Scientist: The target is ribonuclease VapC from the Bacteroidota/Chlorobiota group, possibly just one domain of it.

Target sequence: MSVRNVVLDSSAWIEYILDGPNAGEYAKALQAPAERIIVPTVCIFEVYRSIERIVSVKEALAVTMSMQTFTVDILSEGRAREAAMISRTHALSTADAVIYATALAHNADLLTQDADFMKLPSVRYFKRSR

Starting minibinder: MTLEELLSEMADAFDAAEDDPAAFDRYYERRGASLEPGSPLARIFELEYLAFRREFRRRRRAR

Structure prediction before any mutation:
Amino acid sequence: MSVRNVVLDSSAWIEYILDGPNAGEYAKALQAPAERIIVPTVCIFEVYRSIERIVSVKEALAVTMSMQTFTVDILSEGRAREAAMISRTHALSTADAVIYATALAHNADLLTQDADFMKLPSVRYFKRSR
Amino acid sequence: MTLEELLSEMADAFDAAEDDPAAFDRYYERRGASLEPGSPLARIFELEYLAFRREFRRRRRAR
């Protein structure tokens, strides 16, 4: 049994930063070696936008700079085409499809609390509490 | 204490620890205890700690 890479989707990152109910699960995942934690650049975009709005621009910059210390996956032409196929196949939004495509490309588990991913392979779903 | 002051303090503590990761870990535990539990500041501090801590491990493996 091999140890798999990990992708946190944008909602998981935001939950971690804001210390929501599932933050402890994501904190545990972030203890893995940096080379096994894959960060899609679309997550950097979404996290920056959210933290800037909720907390401040300074915190958004700090969080996203810290995310870059893991393994960043840039949205390449090839990844974009893979994501387009995934979006159609699984009825995912553009951002969600890019994130899931990235997880698949890196043989990673996707940690998420977004129900759109709930039944997909390689997904570790954490139900958001009310 | 501002985010910039906290992160600058951590960088200084990392430099002061030189090749002694336990000294850096003691700084992290001490400063962390003064931060509001569950705040965004505390989580950002944790992420930065993990990044610096990996630098000690990276250097040991590169030998």

Colleague: All the structures and binding changes here are computational predictions, not measurements.

Scientist: What does R60A do to the starting binder?

Colleague: Predicted binding is essentially unchanged. Neither arginine nor alanine at this helix 3 position keeps a steady contact with the target. The starting design remains the running best.

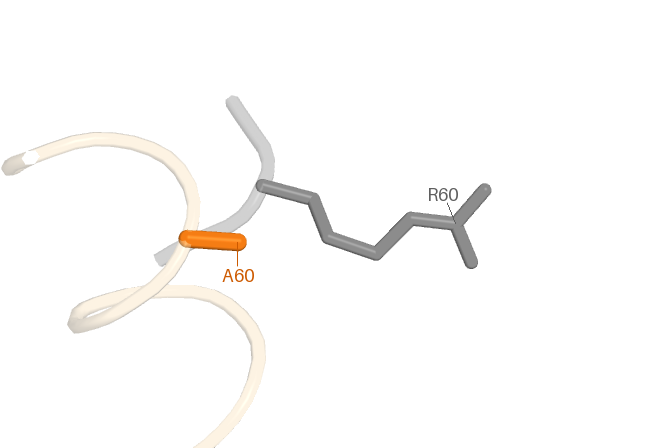
R60A, with no target residue near enough to draw; close-ups show old side chains in gray, new ones in orange and target residues in blue. These views use one predicted model apiece and draw its polar contacts as dashes; a bond that most other predictions lack is treated as absent in the text.

Scientist: And E4S with R54G?

Colleague: Predicted binding is far weaker, with no reliable placement of the binder. In the running best, E4 in helix 1 forms a salt bridge with target K58, while R54 in helix 3 rests against target A34 and hydrogen-bonds to T69. Serine lacks the charge and glycine has no side chain, so either loss could matter.

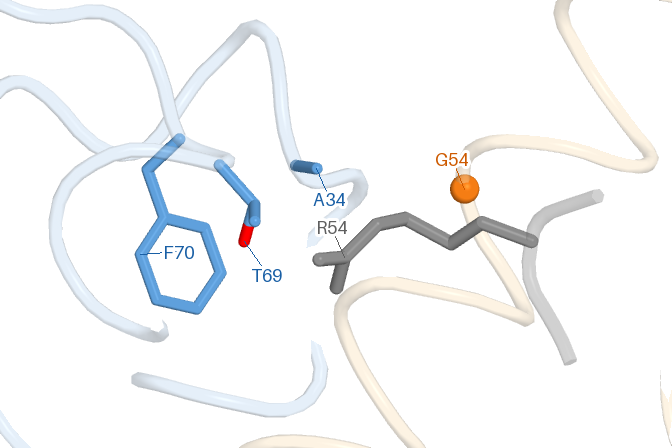
R54G beside target A34, T69 and F70.

Scientist: What about L47E alone?

Colleague: It is predicted to destabilize the complex severely, leaving no trustworthy pose. Binder L47, in helix 3, nestles among target W13, Y16, S66 and F70. That largely aromatic patch suits leucine, whereas burying a carboxylate there probably costs too much lost hydration.

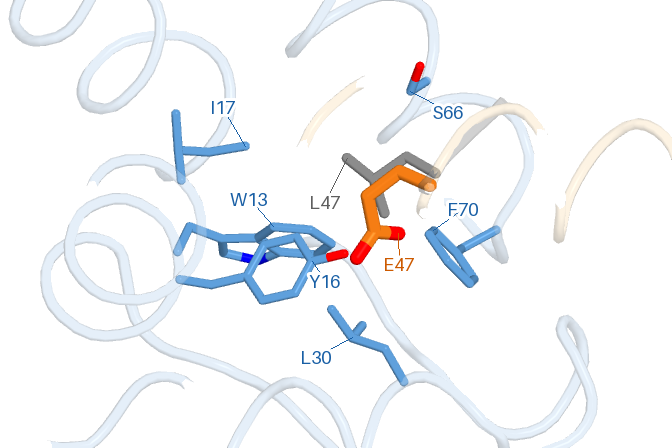
L47E laid onto the earlier pose, near target W13, Y16, S66 and F70.

Scientist: How does G38K with R43F fare?

Colleague: Predicted affinity is much lower, and the binder's position becomes uncertain. Its loop residue G38 only grazes target L18 and D19, but R43 in helix 3 lies against target Y16 and I17, hydrogen-bonds to the Y16 backbone and forms a salt bridge with D19. Phenylalanine can make neither polar interaction, though replacing the flexible glycine may also contribute.

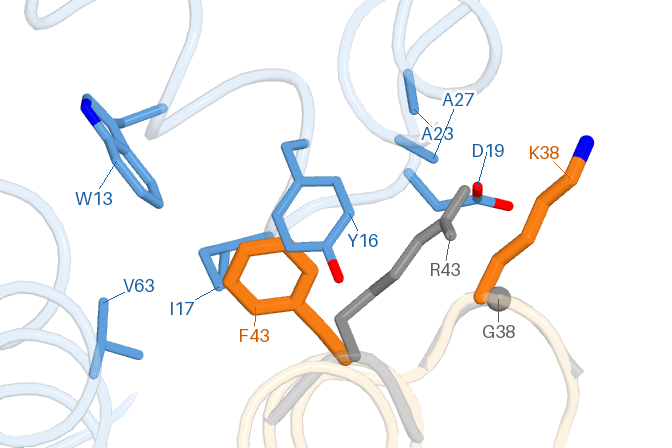
R43F and G38K laid onto the earlier pose, near target Y16, I17 and D19.

Scientist: Suppose the replacements are E36P and E48Q.

Colleague: They are predicted to strengthen binding, and this mutant becomes the running best. Binder position 36, in the loop, has no steady target contact either way, and Q48 keeps the glutamate's hydrogen bond to target S66. The binder's G38 backbone gains a hydrogen bond to target D19, and R43 now leans on D19 too, while losing its bond to the Y16 backbone. Proline may steady the loop, or a neutral amide may be easier to bury; the pair doesn't separate these possibilities.

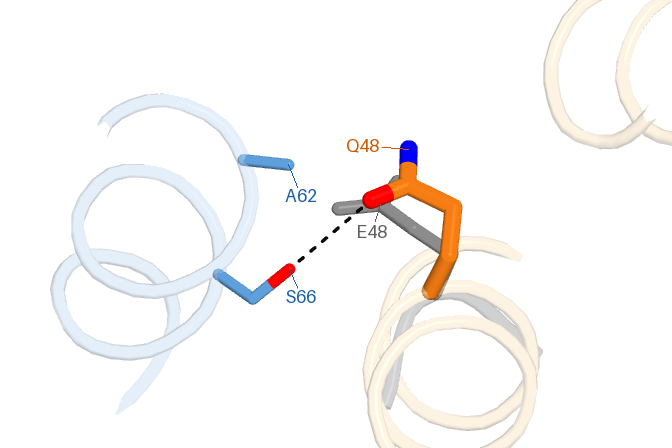
E48Q beside target A62 and S66.

Scientist: On that background, what about E4L and L50M?

Colleague: Predicted binding is much weaker. Binder position 4 gives up its salt bridge with target K58 and instead touches I17 and E59, making a backbone-to-backbone hydrogen bond with I17. This suggests that the binder has shifted. At binder position 50, methionine loses leucine's faint contact with target L30 and Q31.

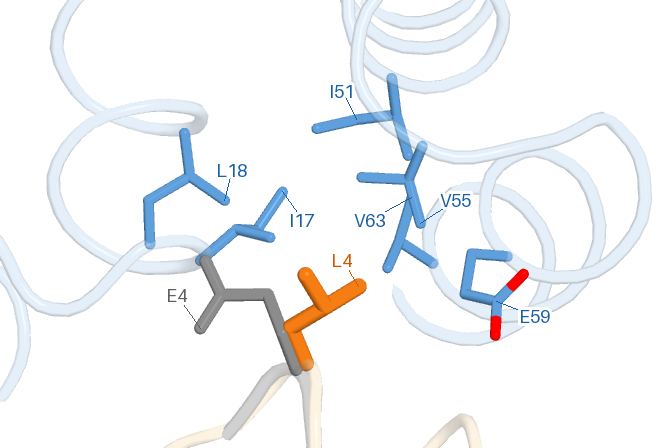
E4L with the old binder laid onto the new pose, near target I17, V55 and E59.

Scientist: And L3Y, R43Y, I44H and E46L together?

Colleague: They are predicted to impair binding greatly, and no convincing pose emerges. In the running best, L3 lies against target K58 and E59, I44 against E59 and V63, R43 pairs with D19, and E46 hydrogen-bonds to Y16. The mutant removes both charges and replaces both aliphatic side chains with rings, so no single cause stands out.

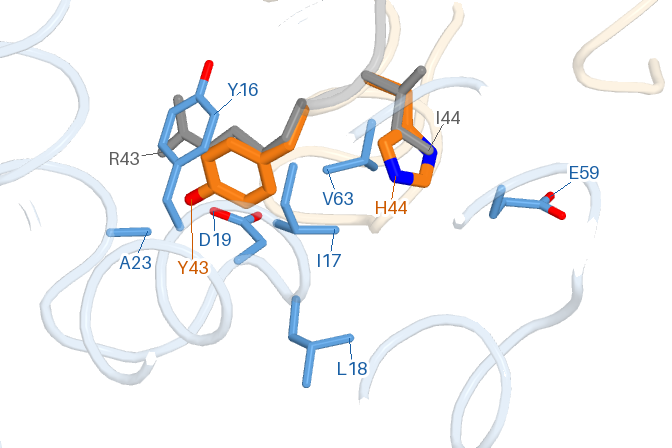
R43Y and I44H laid onto the earlier pose, near target Y16, D19, E59 and V63.

Scientist: What happens with L3I, E46A, Q48I and R54K?

Colleague: Predicted affinity is far lower, with no dependable binding arrangement. Alanine and isoleucine cannot supply the side-chain hydrogen bonds that binder E46 and Q48 make to target Y16 and S66. The other replacements look mild, but isoleucine reshapes the contact with target K58 and E59, and lysine may not reproduce arginine's bond to T69.

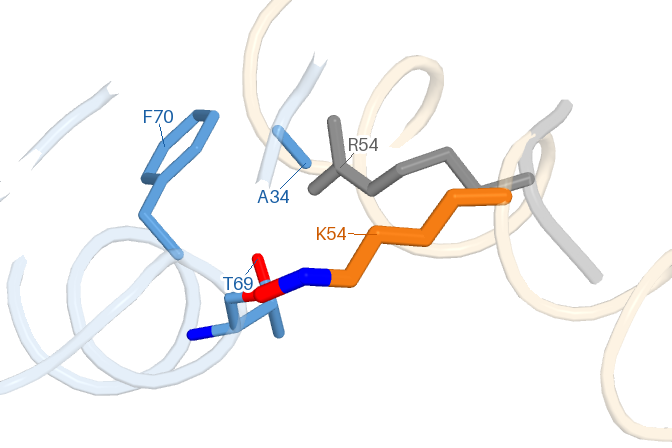
R54K beside target A34, T69 and F70.

Scientist: How about A42P?

Colleague: It is predicted to stabilize the complex, and it is carried forward into the running best. Neither residue touches the target steadily, but the neighboring binder R43 gains a backbone hydrogen bond with target Y16. Position 42 is in the first turn of helix 3, where proline fits well, so it may help hold R43 in place.

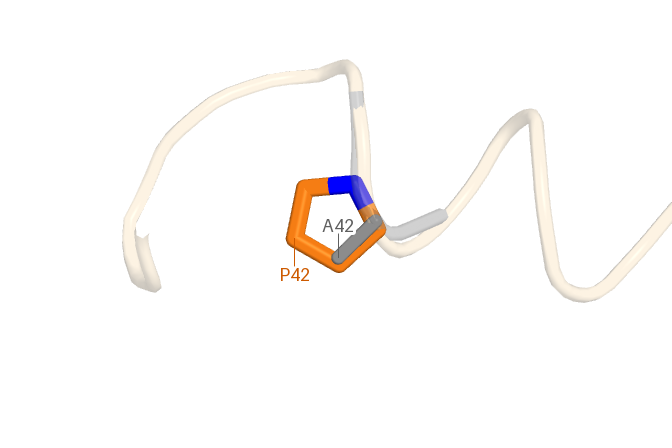
A42P, with no target residue near enough to draw.

Scientist: What do E4D, S39P, R54F and R60A do?

Colleague: Together they are predicted to weaken binding. Binder D4 keeps the salt bridge to target K58, and P39 in the loop sits more firmly against L18 and D19 than serine does. Binder F54 still touches target A34 but loses the hydrogen bond to T69, and the backbone bonds from binder G38 to D19 and R43 to Y16 disappear. Those losses may outweigh small gains elsewhere, such as binder L50 meeting target L30.

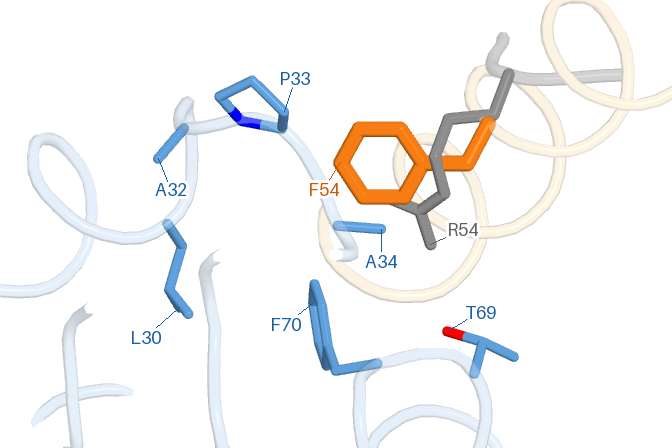
R54F near target L30, A34, T69 and F70.

Scientist: And E4D by itself?

Colleague: Predicted affinity is about the same, so the running best keeps E4. Aspartate is shorter but still reaches target K58 and forms the salt bridge, suggesting that either acid serves.

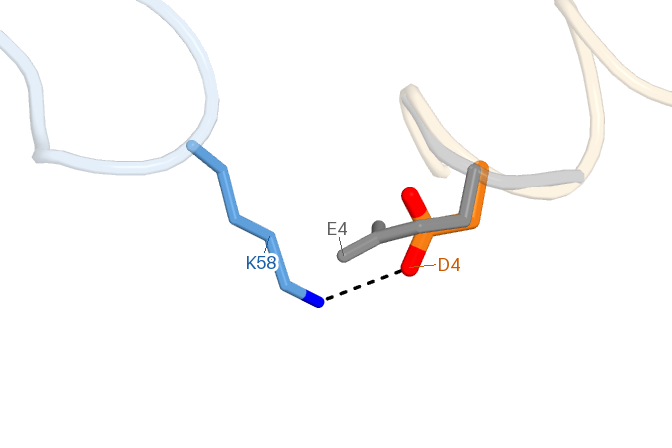
E4D beside target K58.

Scientist: What about R60A on the current running best?

Colleague: Predicted binding again hardly moves, and the replacement isn't kept. Binder position 60 still has no steady contact with the target. Binder R54 picks up a contact with target F70, without evident benefit.

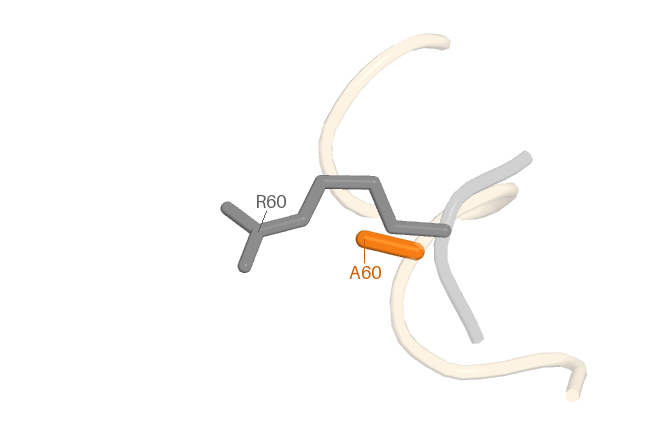
R60A, with no target residue close enough to show.

Scientist: What comes of E4D, F45A, A51R and R57E?

Colleague: Predicted binding is stronger, making this the running best. Binder D4 retains the K58 salt bridge, R51 rests on target T69 as alanine did, and positions 45 and 57 make no steady target contact before or after. Binder L3 against target K58 and the Q48 bond to S66 show up as gains, but they also do in the mutant carrying S39P, so the contacts don't really explain the improvement. E4D alone is neutral, which points to the other replacements or their combination.

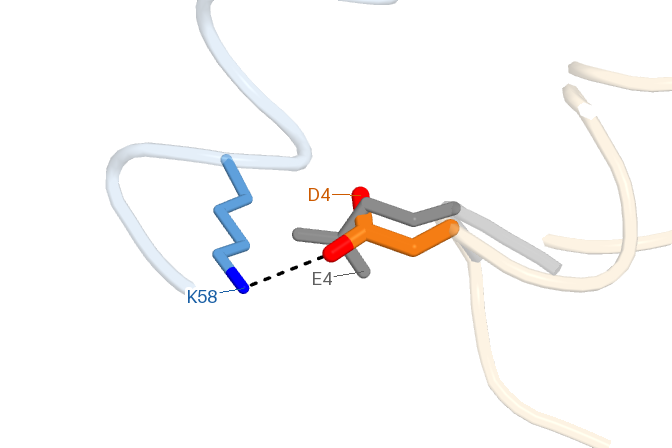
E4D beside target K58.

Scientist: And L3R, G38Y, L50I and R54V?

Colleague: They are predicted to destabilize the complex greatly, and the binder adopts a different pose. Its position 3 leaves target K58, E59 and A62 for Q31, and Y38 loses glycine's backbone bond to D19. Binder I50 now meets target A62 and V63, while V54 abandons A34 and T69 for I17, V55 and E59. These new hydrophobic contacts apparently don't compensate for the original arrangement.

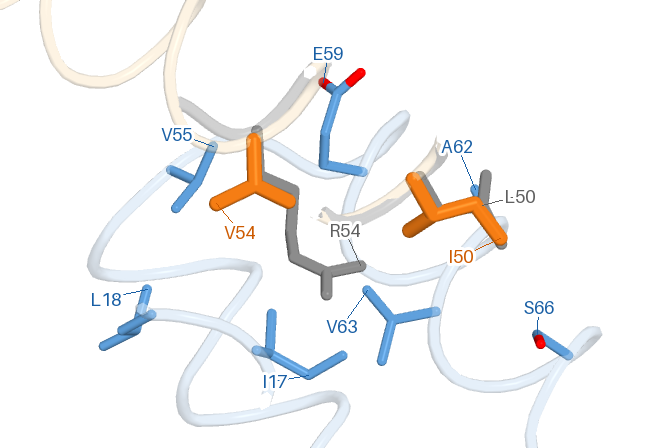
R54V and L50I with the old binder laid onto the new pose, near target I17, V55, A62 and V63.

Scientist: How do L3Q, L7I, E46D and R51V fare?

Colleague: Predicted affinity is much lower. Binder Q3 hydrogen-bonds to the target's K58 backbone and touches E59, but loses leucine's packing against K58 and A62. Binder I7 loses a light touch on A62, while V51 contacts target S66 as well as T69. Binder D46 only brushes target Y16, without glutamate's hydrogen bond. Shortening an acid may cost more here than at position 4, though the replacements aren't separated.

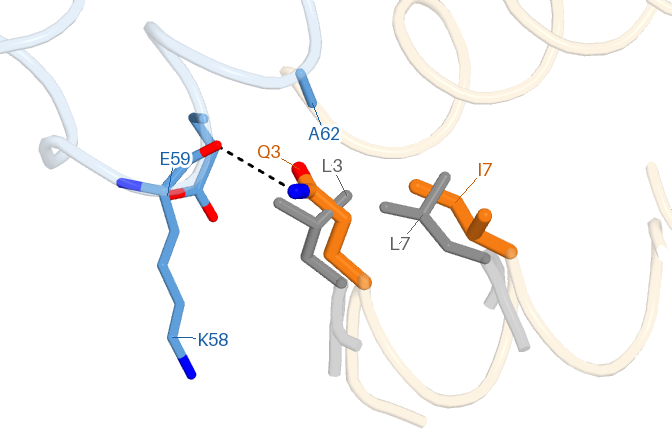
L3Q and L7I near target K58, E59 and A62.

Scientist: What about D4N with R43E?

Colleague: The pair is predicted to impair binding severely, and the binder has no well-defined placement. Asparagine removes the charge that pairs with target K58. Glutamate puts a negative charge where binder R43 pairs with target D19, probably turning attraction into repulsion.

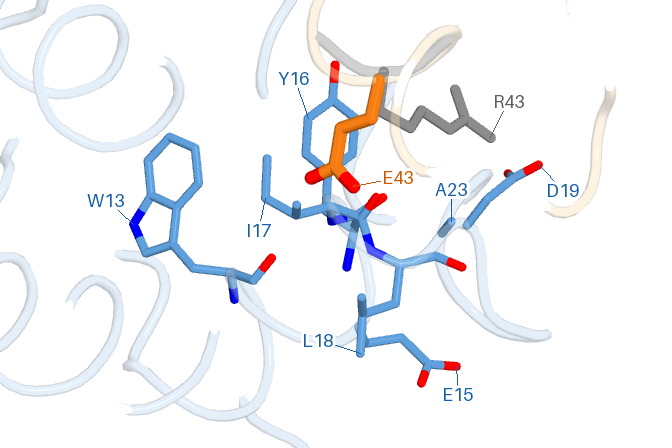
R43E laid onto the earlier pose, near target Y16, I17, D19 and A23.

Scientist: And S39L, E46A, L47Q and R54M?

Colleague: Predicted binding is far weaker, again without a credible pose. Binder S39 only skims target I17, L18 and D19, but the other positions make firmer contacts. Alanine and methionine forfeit the hydrogen bonds to target Y16 and T69, and glutamine brings a polar group into the aromatic patch. That fits the L47E result without isolating the cause.

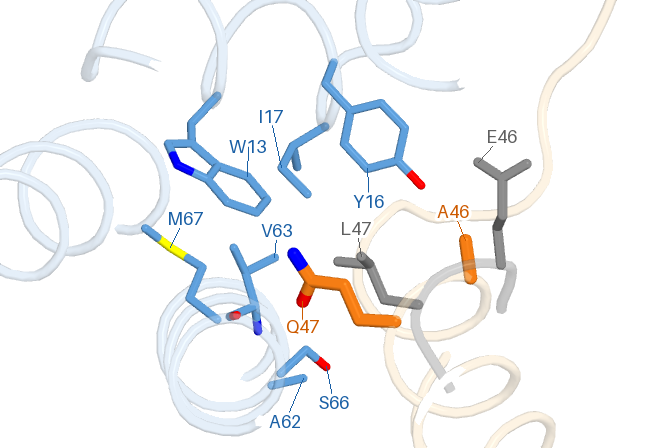
L47Q and E46A laid onto the earlier pose, near target W13, Y16 and S66.

Scientist: Which design is best overall?

Colleague: The one carrying E4D, E36P, A42P, F45A, E48Q, A51R and R57E. Its predicted binding is far stronger than the starting design's, and its interface is modelled with confidence.

Final sequence: MTLDELLSEMADAFDAAEDDPAAFDRYYERRGASLPPGSPLPRIAELQYLRFRREFERRRRAR

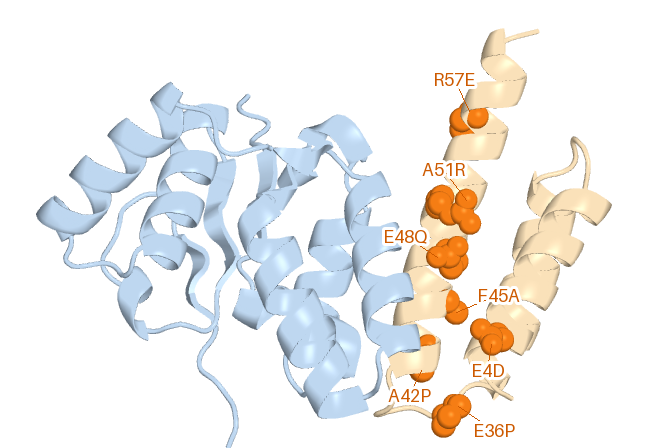
The final complex, with the target pale blue, the binder pale orange and side chains that differ from the start as orange spheres.

Scientist: So what does this target want from a binder?

Colleague: The predictions favor leucine at binder position 47, against target W13, Y16, S66 and F70, with further nonpolar packing from L3 against K58, E59 and A62, P40 against V55, and I44 against V63. They favor two salt bridges: binder R43 to target D19, and either acid at position 4 to K58. Binder E46, Q48 and R54 supply hydrogen bonds to target Y16, S66 and T69, respectively, and G38 bonds to D19 through its backbone. Away from the contacts, proline at binder position 42 helps, and position 60 tolerates alanine.

The clearest thing to avoid is an acid at position 47. The predictions also disfavor mutants that remove either salt bridge or replace E46 or R54, although that evidence comes from combined replacements.